# Designing a minibinder against an Aeromicrobium universal stress protein

The target is a universal stress protein from Aeromicrobium.

Target sequence: MTIAIAYRPDPYGQAAVEFAVEEALRRDATVLVVNVVGPGPDGTTPPPADLSDVTARLDRAGIAHDVAQVEDHDVVGAVVDVLEDRGAELLIIGMRKRTPVGKLIMGAVAQRLMLDTSIPVVAVKAP

Starting minibinder: MEIYYDEDAKVFVFFKGKPVFSADGKNEEYFKKSKKNLKDEELEEVYKILLSIFERFPESEKKYKEKMLQ

This is the structural model for those sequences.
């Protein structure tokens, strides 16, 4: 079984990693770390995320894992393609805390990801 | 899409773009929506996928099983 994380080096990505580590241990699953970067509004692409902390955490836990770092202007499409190509059966993402107006407002990226994937998506609330 | 959830919920699970489960057992509305939006075969498939996650949230698992049996 392969569990995928849509990872970013921010509190939301860290929440997803923490949930995925526990889940992979319980399932004896392989973790696929997916990081996709694309051009910003200014036409420049951020550097790929440093995944060394995530992979070190997976190594220390004894979890088999793999990495997919991709540059694509269509971030959601790239994530979906990696999930399908690697045979992921579960996707884990972080979600932002609800705004003071009392609704969870999911960004366009998260909405598209949940609609475009064919596998279950776990959304983990960041502290 | 706007998704409303209780501030106490820590985890949501979605399948085919729809919420099917929430952690800590406080949001029974998601169980009703899951049952309404999925066929019986799909509900069993979702449950098999979520089984390990349910063990992390035993009160939510109880509520999910009760709605599957109704």
């Amino acid at each position: 079984m392969t569990i995928a994380i849509a990872y970013r080096p921010d509190p939301y990505g860290q929440a997803a990693v923490e949930f995925a580590v526990e889940e992979a241990l319980r399932r004896d699953a392989t973790v696929l770390v997916v990081n996709v970067v694309g051009p910003g509004p200014d036409g420049t692409t951020p550097p790929p995320a440093d995944l060394s902390d995530v992979t070190a955490r997976l190594d220390r836990a004894g979890i088999a894992h793999d990495v997919a770092q991709v540059e694509d202007h269509d971030v959601v499409g790239a994530v979906v393609d990696v999930l399908e190509d690697r045979g992921a059966e579960l996707l884990i993402i972080g979600m932002r805390k609800r705004t003071p107006v009392g609704k969870l407002i999911m960004g366009a990226v998260a909405q598209r990801l949940m609609l475009d994937t064919s596998i279950p998506v776990v959304a983990v609330k960041a502290p | 899409m706007e998704i409303y959830y209780d501030e106490d919920a820590k985890v949501f699970v979605f399948f085919k773009g729809k919420p099917v489960f929430s952690a800590d057992g406080k949001n029974e509305e998601y169980f009703k929506k899951s049952k309404k939006n999925l066929k019986d075969e799909e509900l069993e498939e979702v449950y098999k996928i979520l089984l390990s996650i349910f063990e992390r949230f035993p009160e939510s698992e109880k509520k999910y099983k009760e709605k599957m049996l109704q």

Every structure and binding outcome described here is a computational prediction, not a measurement.

## The second helix and first strand

The first variant is Arg56→Gln, in the binder's second helix. Arg56 lies against the target's Phe19, Glu22 and Arg26, hydrogen-bonds to the backbone of Phe19 and forms a salt bridge with Glu23. Predicted affinity is essentially unchanged, so the starting design remains the baseline, the best design so far. Gln56 still touches Phe19 and Arg26 and now hydrogen-bonds to Glu23. Losing the salt bridge may be offset by removing a positive charge next to Arg26.

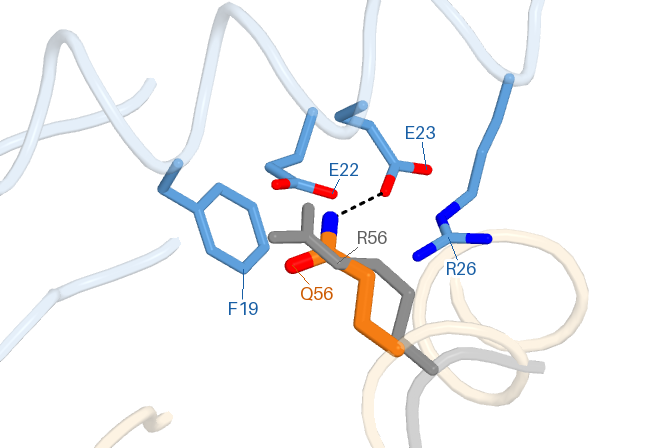
Arg56→Gln near target Phe19, Glu22, Glu23 and Arg26, with the old side chain gray, the new one orange and target residues blue. Here and below, any dashes link polar atoms that lie close in one sampled model; the description keeps to bonds found in a majority of the models.

Next comes Met1→Leu + Phe15→Ser. Met1, at the binder's N-terminus, touches target Gln111, while Phe15, in the first strand, rests on target Ile119 and Pro120. The variant ranks worse and is dropped. No reliable binding pose emerges. A small, polar serine would leave that hydrophobic patch uncovered, a plausible cause, although the two mutations are not separated.

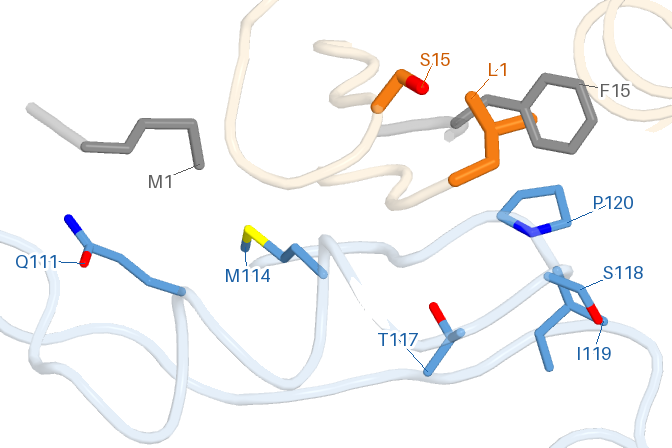
Met1→Leu + Phe15→Ser laid onto the earlier design's pose, with target Gln111, Met114, Ile119 and Pro120.

Phe12→Gln + Ser22→Val alters the binder's first and second strands. Phe12 sits against target Met95 and pairs its backbone with target Ala123, whereas Ser22 has no lasting contact with the target. Predicted affinity rises, and this variant becomes the baseline. Gln12 keeps the backbone pairing but gives up Met95, and Val22 stays off the interface. Elsewhere, binder Met1, Ile3 and Ile49 gain contacts with target Leu115, Met114 and Leu90, respectively. Removing the ring may let the binder settle differently, or valine may stabilize its strand, so neither mutation can take the credit alone.

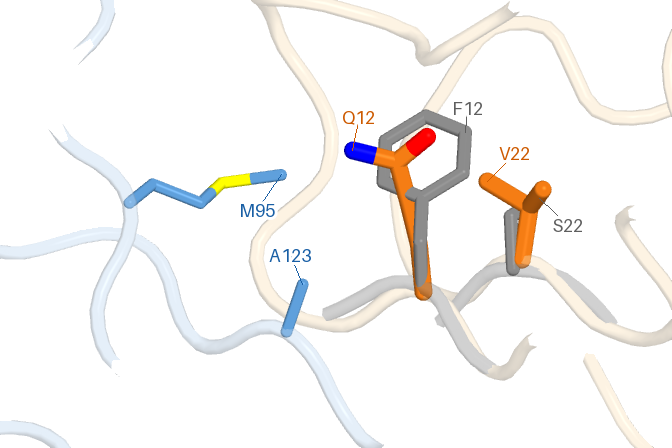
Phe12→Gln + Ser22→Val, shown with target Met95 and Ala123.

Val11→Lys + Phe14→Ile stays within the first strand. Val11 touches target Phe19, and Phe14 covers target Met114 and Ala123 while pairing its backbone with Val121. The combination is computed to be strongly unfavorable and is discarded. The binder no longer has a dependable pose. Lysine brings charge to a hydrophobic contact and isoleucine lacks the reach of an aromatic ring, so either could be responsible.

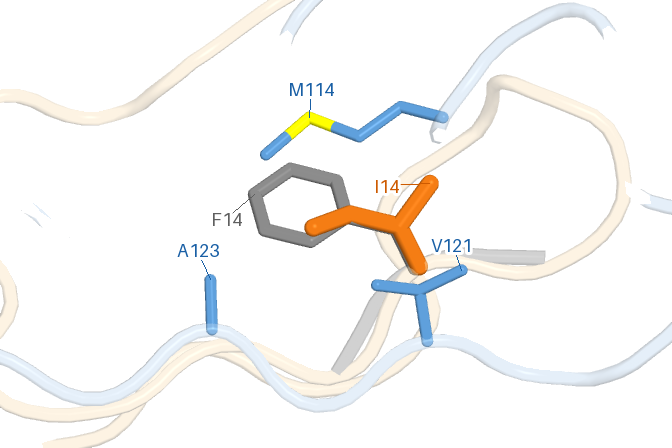
Phe14→Ile beside target Met114, Val121 and Ala123.

In Ala9→Val + Gln12→Arg, the binder's loop residue Ala9 only grazes target Lys125, and Gln12 holds the backbone pairing with target Ala123. Predicted affinity falls sharply, leaving the baseline in place. Both contacts survive, and binder Tyr5 gains one with Lys125, but binder Met1 leaves target Leu115 and binder Phe57 leaves target Phe19. A branched valine might strain the loop, or arginine might fit poorly near target Met95. The contacts do not settle which.

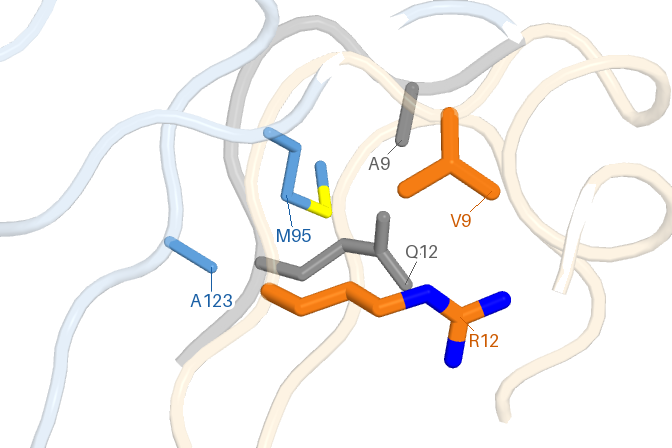
Ala9→Val + Gln12→Arg, with target Met95 and Ala123.

## The N-terminus and the hydrophobic contacts

Met1→Gly removes the binder side chain that leans on target Leu115. The variant ranks about level with the baseline and is not kept. Gly1 merely brushes target Gln111. Binder Ile49 loses target Leu90, while binder Glu7, Val13 and Ser52 gain contacts with target Leu104, Val122 and Arg26, respectively. Met1 appears dispensable, which makes Phe15→Ser the likelier cause of the earlier decline with Met1→Leu + Phe15→Ser.

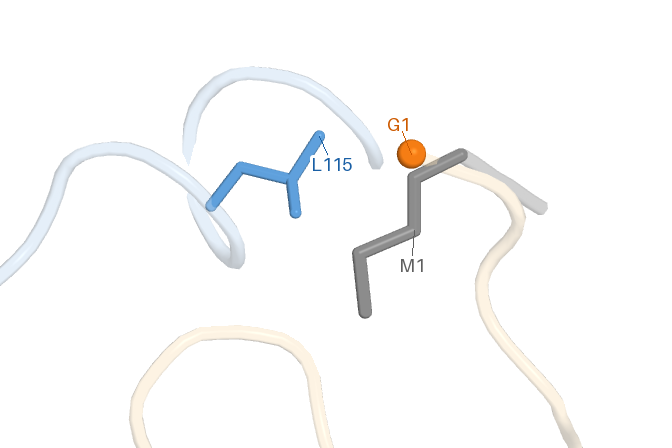
Met1→Gly next to target Leu115.

Phe15→Pro + Arg56→Lys changes the binder's ring over target Ile119 and Pro120, along with the arginine that forms a salt bridge to target Glu23. This variant ranks far worse and is set aside. The prediction cannot place it with confidence. Proline is the stronger suspect, since it removes the ring and lacks the backbone NH of a regular strand, whereas lysine preserves arginine's charge.

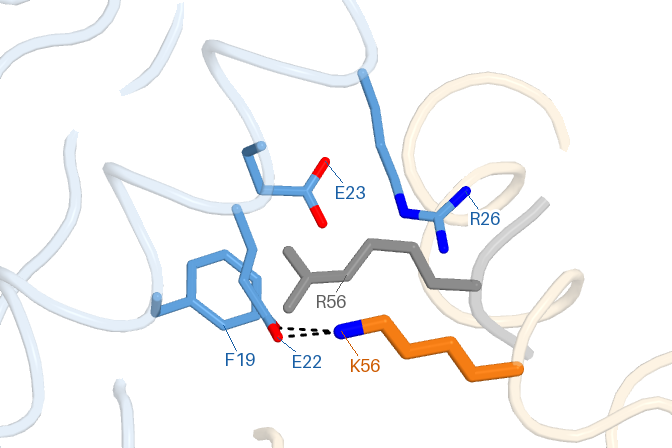
Arg56→Lys among target Phe19, Glu22, Glu23 and Arg26.

Ala9→Gly + Gln12→Leu revisits the binder's light touch on target Lys125 and its backbone pairing with target Ala123. Predicted affinity falls, and the baseline stands. Both contacts remain, and binder Ile53 gains one with target Glu23. However, the contacts of binder Met1, Ile3 and Ile49 that arrived with Phe12→Gln + Ser22→Val disappear. A hydrophobic residue at position 12 may favor the earlier seating, or glycine may loosen the loop.

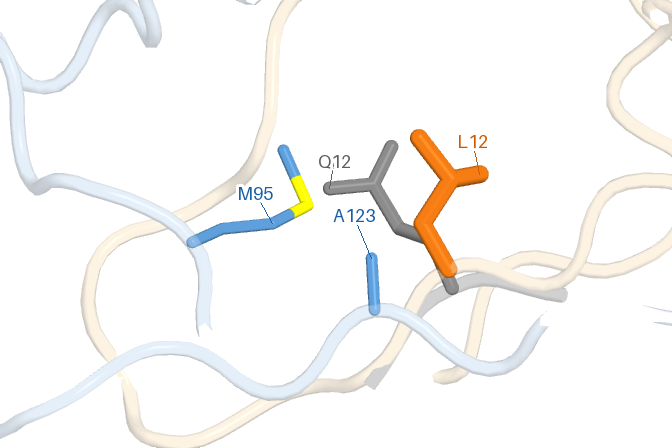
Gln12→Leu near target Met95 and Ala123.

## The periphery and the N-terminal loop

Asp24→Glu lengthens an acidic side chain in a binder loop that has no persistent contact with the target. The computed effect is neutral, and the mutation is not adopted here. Glu24 is also off the interface, as might be expected of so conservative a change.

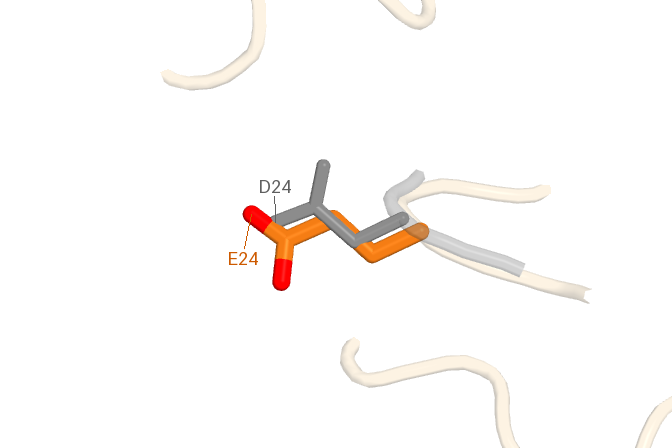
Asp24→Glu, with no target residue close enough to draw.

Tyr5→Gln + Phe57→Ile replaces aromatic residues in separate binder loops. In the baseline, Tyr5 lies against target Met95 and Lys97, and Phe57 against target Phe19. Predicted affinity falls steeply, so both rings stay. No convincing pose is found. Broad, flat side chains probably cover these surfaces better than their replacements, but the loss cannot be assigned to one site.

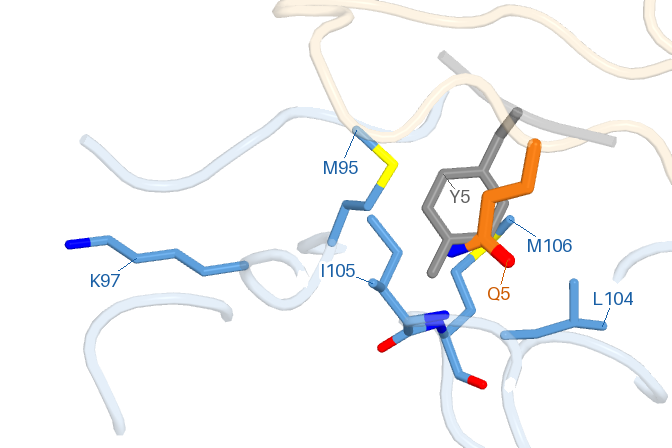
Tyr5→Gln, with target Met95, Lys97, Leu104, Ile105 and Met106.

Lys67→Val lies in the binder's third helix, where the lysine makes no regular contact with the target. The mutation is computed to be favorable and joins the baseline. Val67 does not engage the target either. Binder Glu7 gains a contact with target Leu104, and binder Phe57 loses its contact with target Phe19. These shifts do not explain the gain, which may arise indirectly through the binder's own fold.

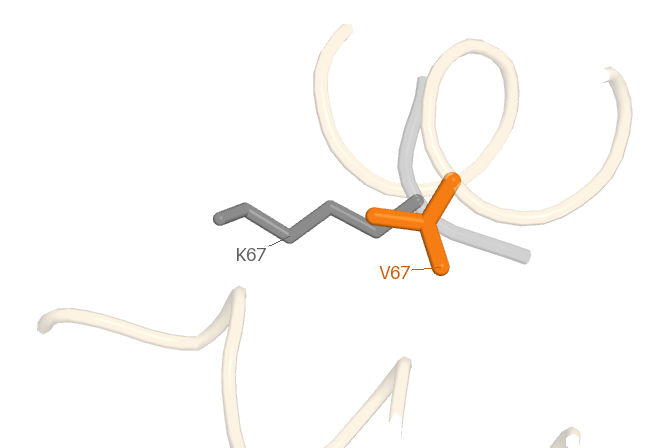
Lys67→Val with the old binder laid onto the new pose and no target residue near enough to show.

Glu7→Gly + Ile53→Leu combines a loop change with a helix change. Binder Glu7 touches target Thr99 and Leu104, and binder Ile53 touches target Phe19. The ranking hardly moves, and the baseline is retained. Gly7 makes a backbone hydrogen bond with target Gly102, which may compensate for the missing side chain. Leu53 still meets Phe19, suggesting that either aliphatic shape can serve.

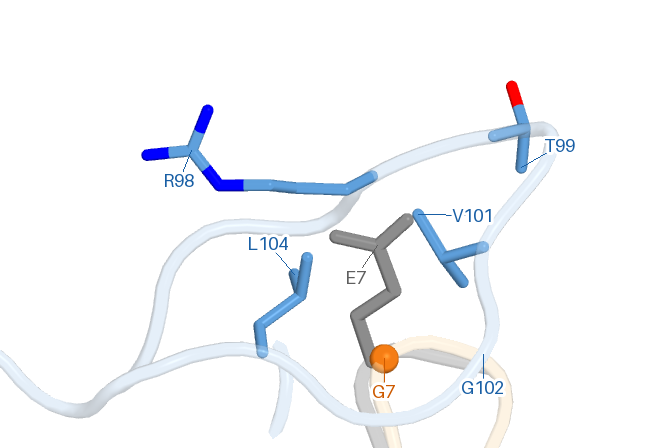
Glu7→Gly alongside target Arg98, Thr99, Val101, Gly102 and Leu104.

Ile3→Arg puts a charge in the binder's N-terminal loop. In the current baseline, Ile3 nestles against target Met106, Gln111 and Leu115, with backbone hydrogen bonds to Met106 and Gln111. Predicted affinity holds about steady, and the mutation is not carried forward. Arg3 has no stable contact with the target, and binder Tyr5 loses target Ile105. This loop's partners vary between models, so its contacts may be worth less than they appear.

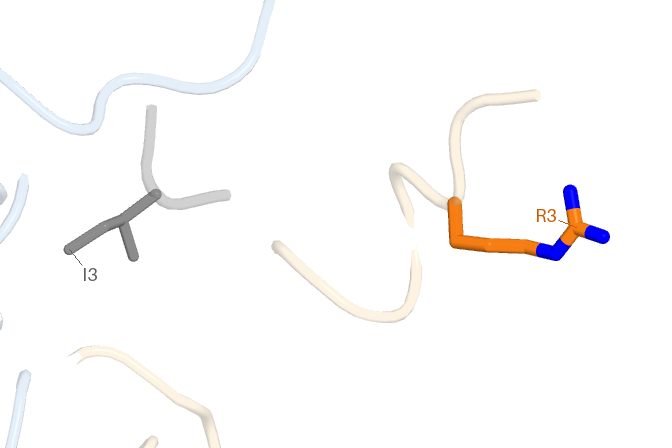
Ile3→Arg with the old binder laid onto the new pose and no target residue within drawing range.

## The charged patch and the entry to the strand

In Tyr4→Ile + Arg56→Phe, binder Tyr4 starts out against target Ile105. Arg56 now forms salt bridges with target Glu22 and Glu23 and touches Phe19 and Arg26. The pair is computed to be highly unfavorable and is rejected. Ile4 loses hold of the target, Phe56 only skims Glu22 and Arg26, and binder Ser52 loses target Arg27. Since glutamine was tolerated at position 56, charge loss alone is an unlikely explanation. A rigid ring unable to hydrogen-bond may suit this polar patch poorly, and losing Tyr4 may also matter.

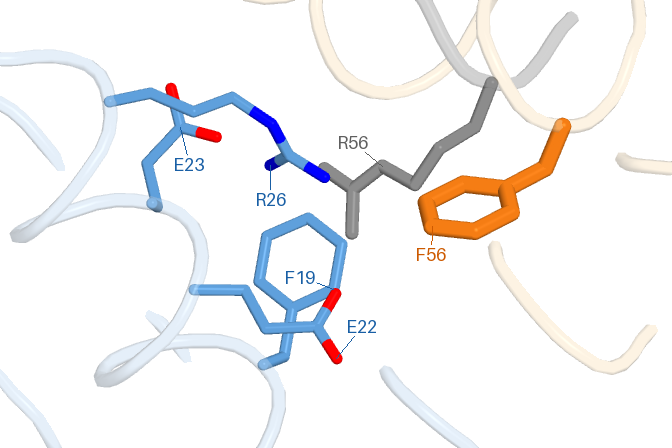
Arg56→Phe facing target Phe19, Glu22, Glu23 and Arg26.

Asp24→Glu + Arg56→Lys pairs the off-interface loop change with a shorter basic side chain where the binder meets target Glu22, Glu23 and Arg26. The variant ranks better, and both mutations enter the baseline. Glu24 stays clear of the target. Lys56 keeps the salt bridge to Glu22 and still touches Arg26, to which binder Ser52 now hydrogen-bonds. Binder Glu55 loses its salt bridge with Arg26, and binder Glu7 and Ile49 lose target Leu104 and Pro120, respectively.

Asp24→Glu alone was neutral on an earlier baseline, which points toward lysine, perhaps because it crowds target Arg26 less. The result also supports blaming proline in Phe15→Pro + Arg56→Lys.

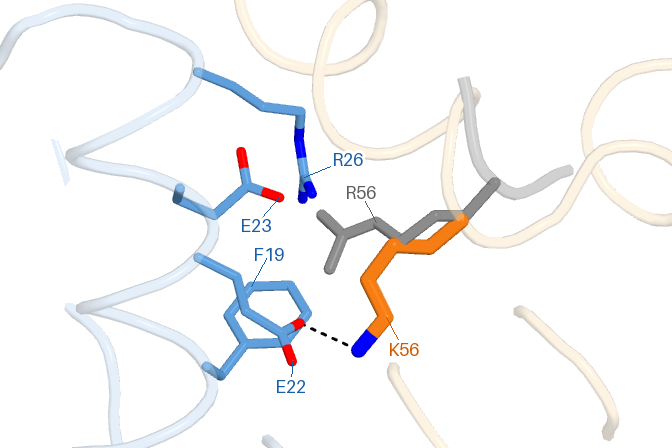
Arg56→Lys, shown with target Phe19, Glu22, Glu23 and Arg26.

Ala9→Gly + Lys10→Arg alters the entry to the binder's first strand. Ala9 is in marginal contact with target Lys125, and Lys10 pairs with that residue's backbone. Predicted affinity falls by a wide margin, and neither mutation is kept. Arg10 preserves the pairing, Gly9 adds a backbone hydrogen bond to Lys125, and binder Ile49 shifts from target Leu90 to Pro120. These contacts do not account for the drop. Every variant replacing Ala9 ranks worse, hinting at a role in shaping the loop, though each also carries another mutation.

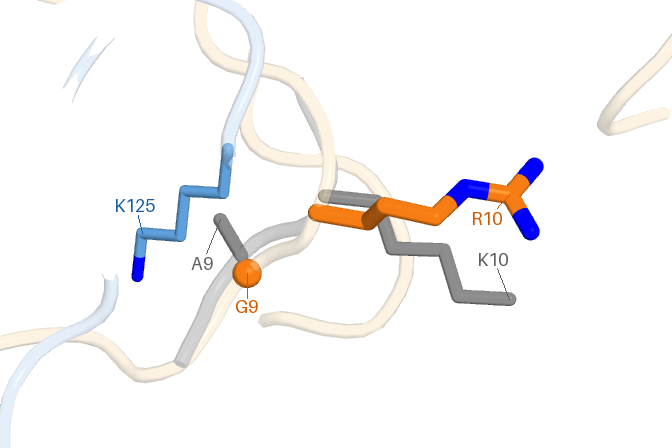
Ala9→Gly + Lys10→Arg beside target Lys125.

## What the target wants from a binder

The best design carries Phe12→Gln + Ser22→Val + Asp24→Glu + Arg56→Lys + Lys67→Val. It ranks far better than the start, and its interface is predicted with confidence.

Final minibinder: MEIYYDEDAKVQVFFKGKPVFVAEGKNEEYFKKSKKNLKDEELEEVYKILLSIFEKFPESEKKYKEVMLQ

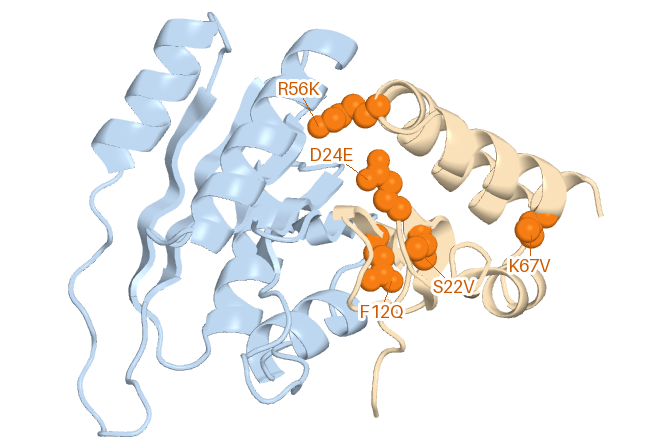
The whole final complex, with the target pale blue, the binder pale orange and side chains that differ from the start as orange spheres.

The predictions favor a binder that extends the target's sheet. The backbones of binder Lys10, Gln12 and Phe14 pair with target Lys125, Ala123 and Val121, and binder Gly17 bonds to the backbone of target Met114. Hydrophobic side chains flank this pairing, with binder Val11 on target Phe19, Val13 on Val122, Phe14 on Met114, and Phe15 on Ile119 and Pro120. Position 12 does well with polar glutamine. In the N-terminal loop, binder Tyr5 covers target Met95 and Leu104, while positions 1 and 3 tolerate substitution.

On the binder's second helix, the models favor aliphatic residues at positions 49 and 53, against target Leu90 and Phe19. The target's charged patch suits polar partners, with binder Ser52 hydrogen-bonding to Glu23 and Arg26, and binder Lys56 forming a salt bridge with Glu22.

The predictions argue against serine or proline at binder position 15 and, more tentatively, against charge at 11, an aromatic ring at 56, and replacing Ala9 or the rings at 4, 5, 14 and 57. All these warnings come from paired mutations, so individual blame remains an inference.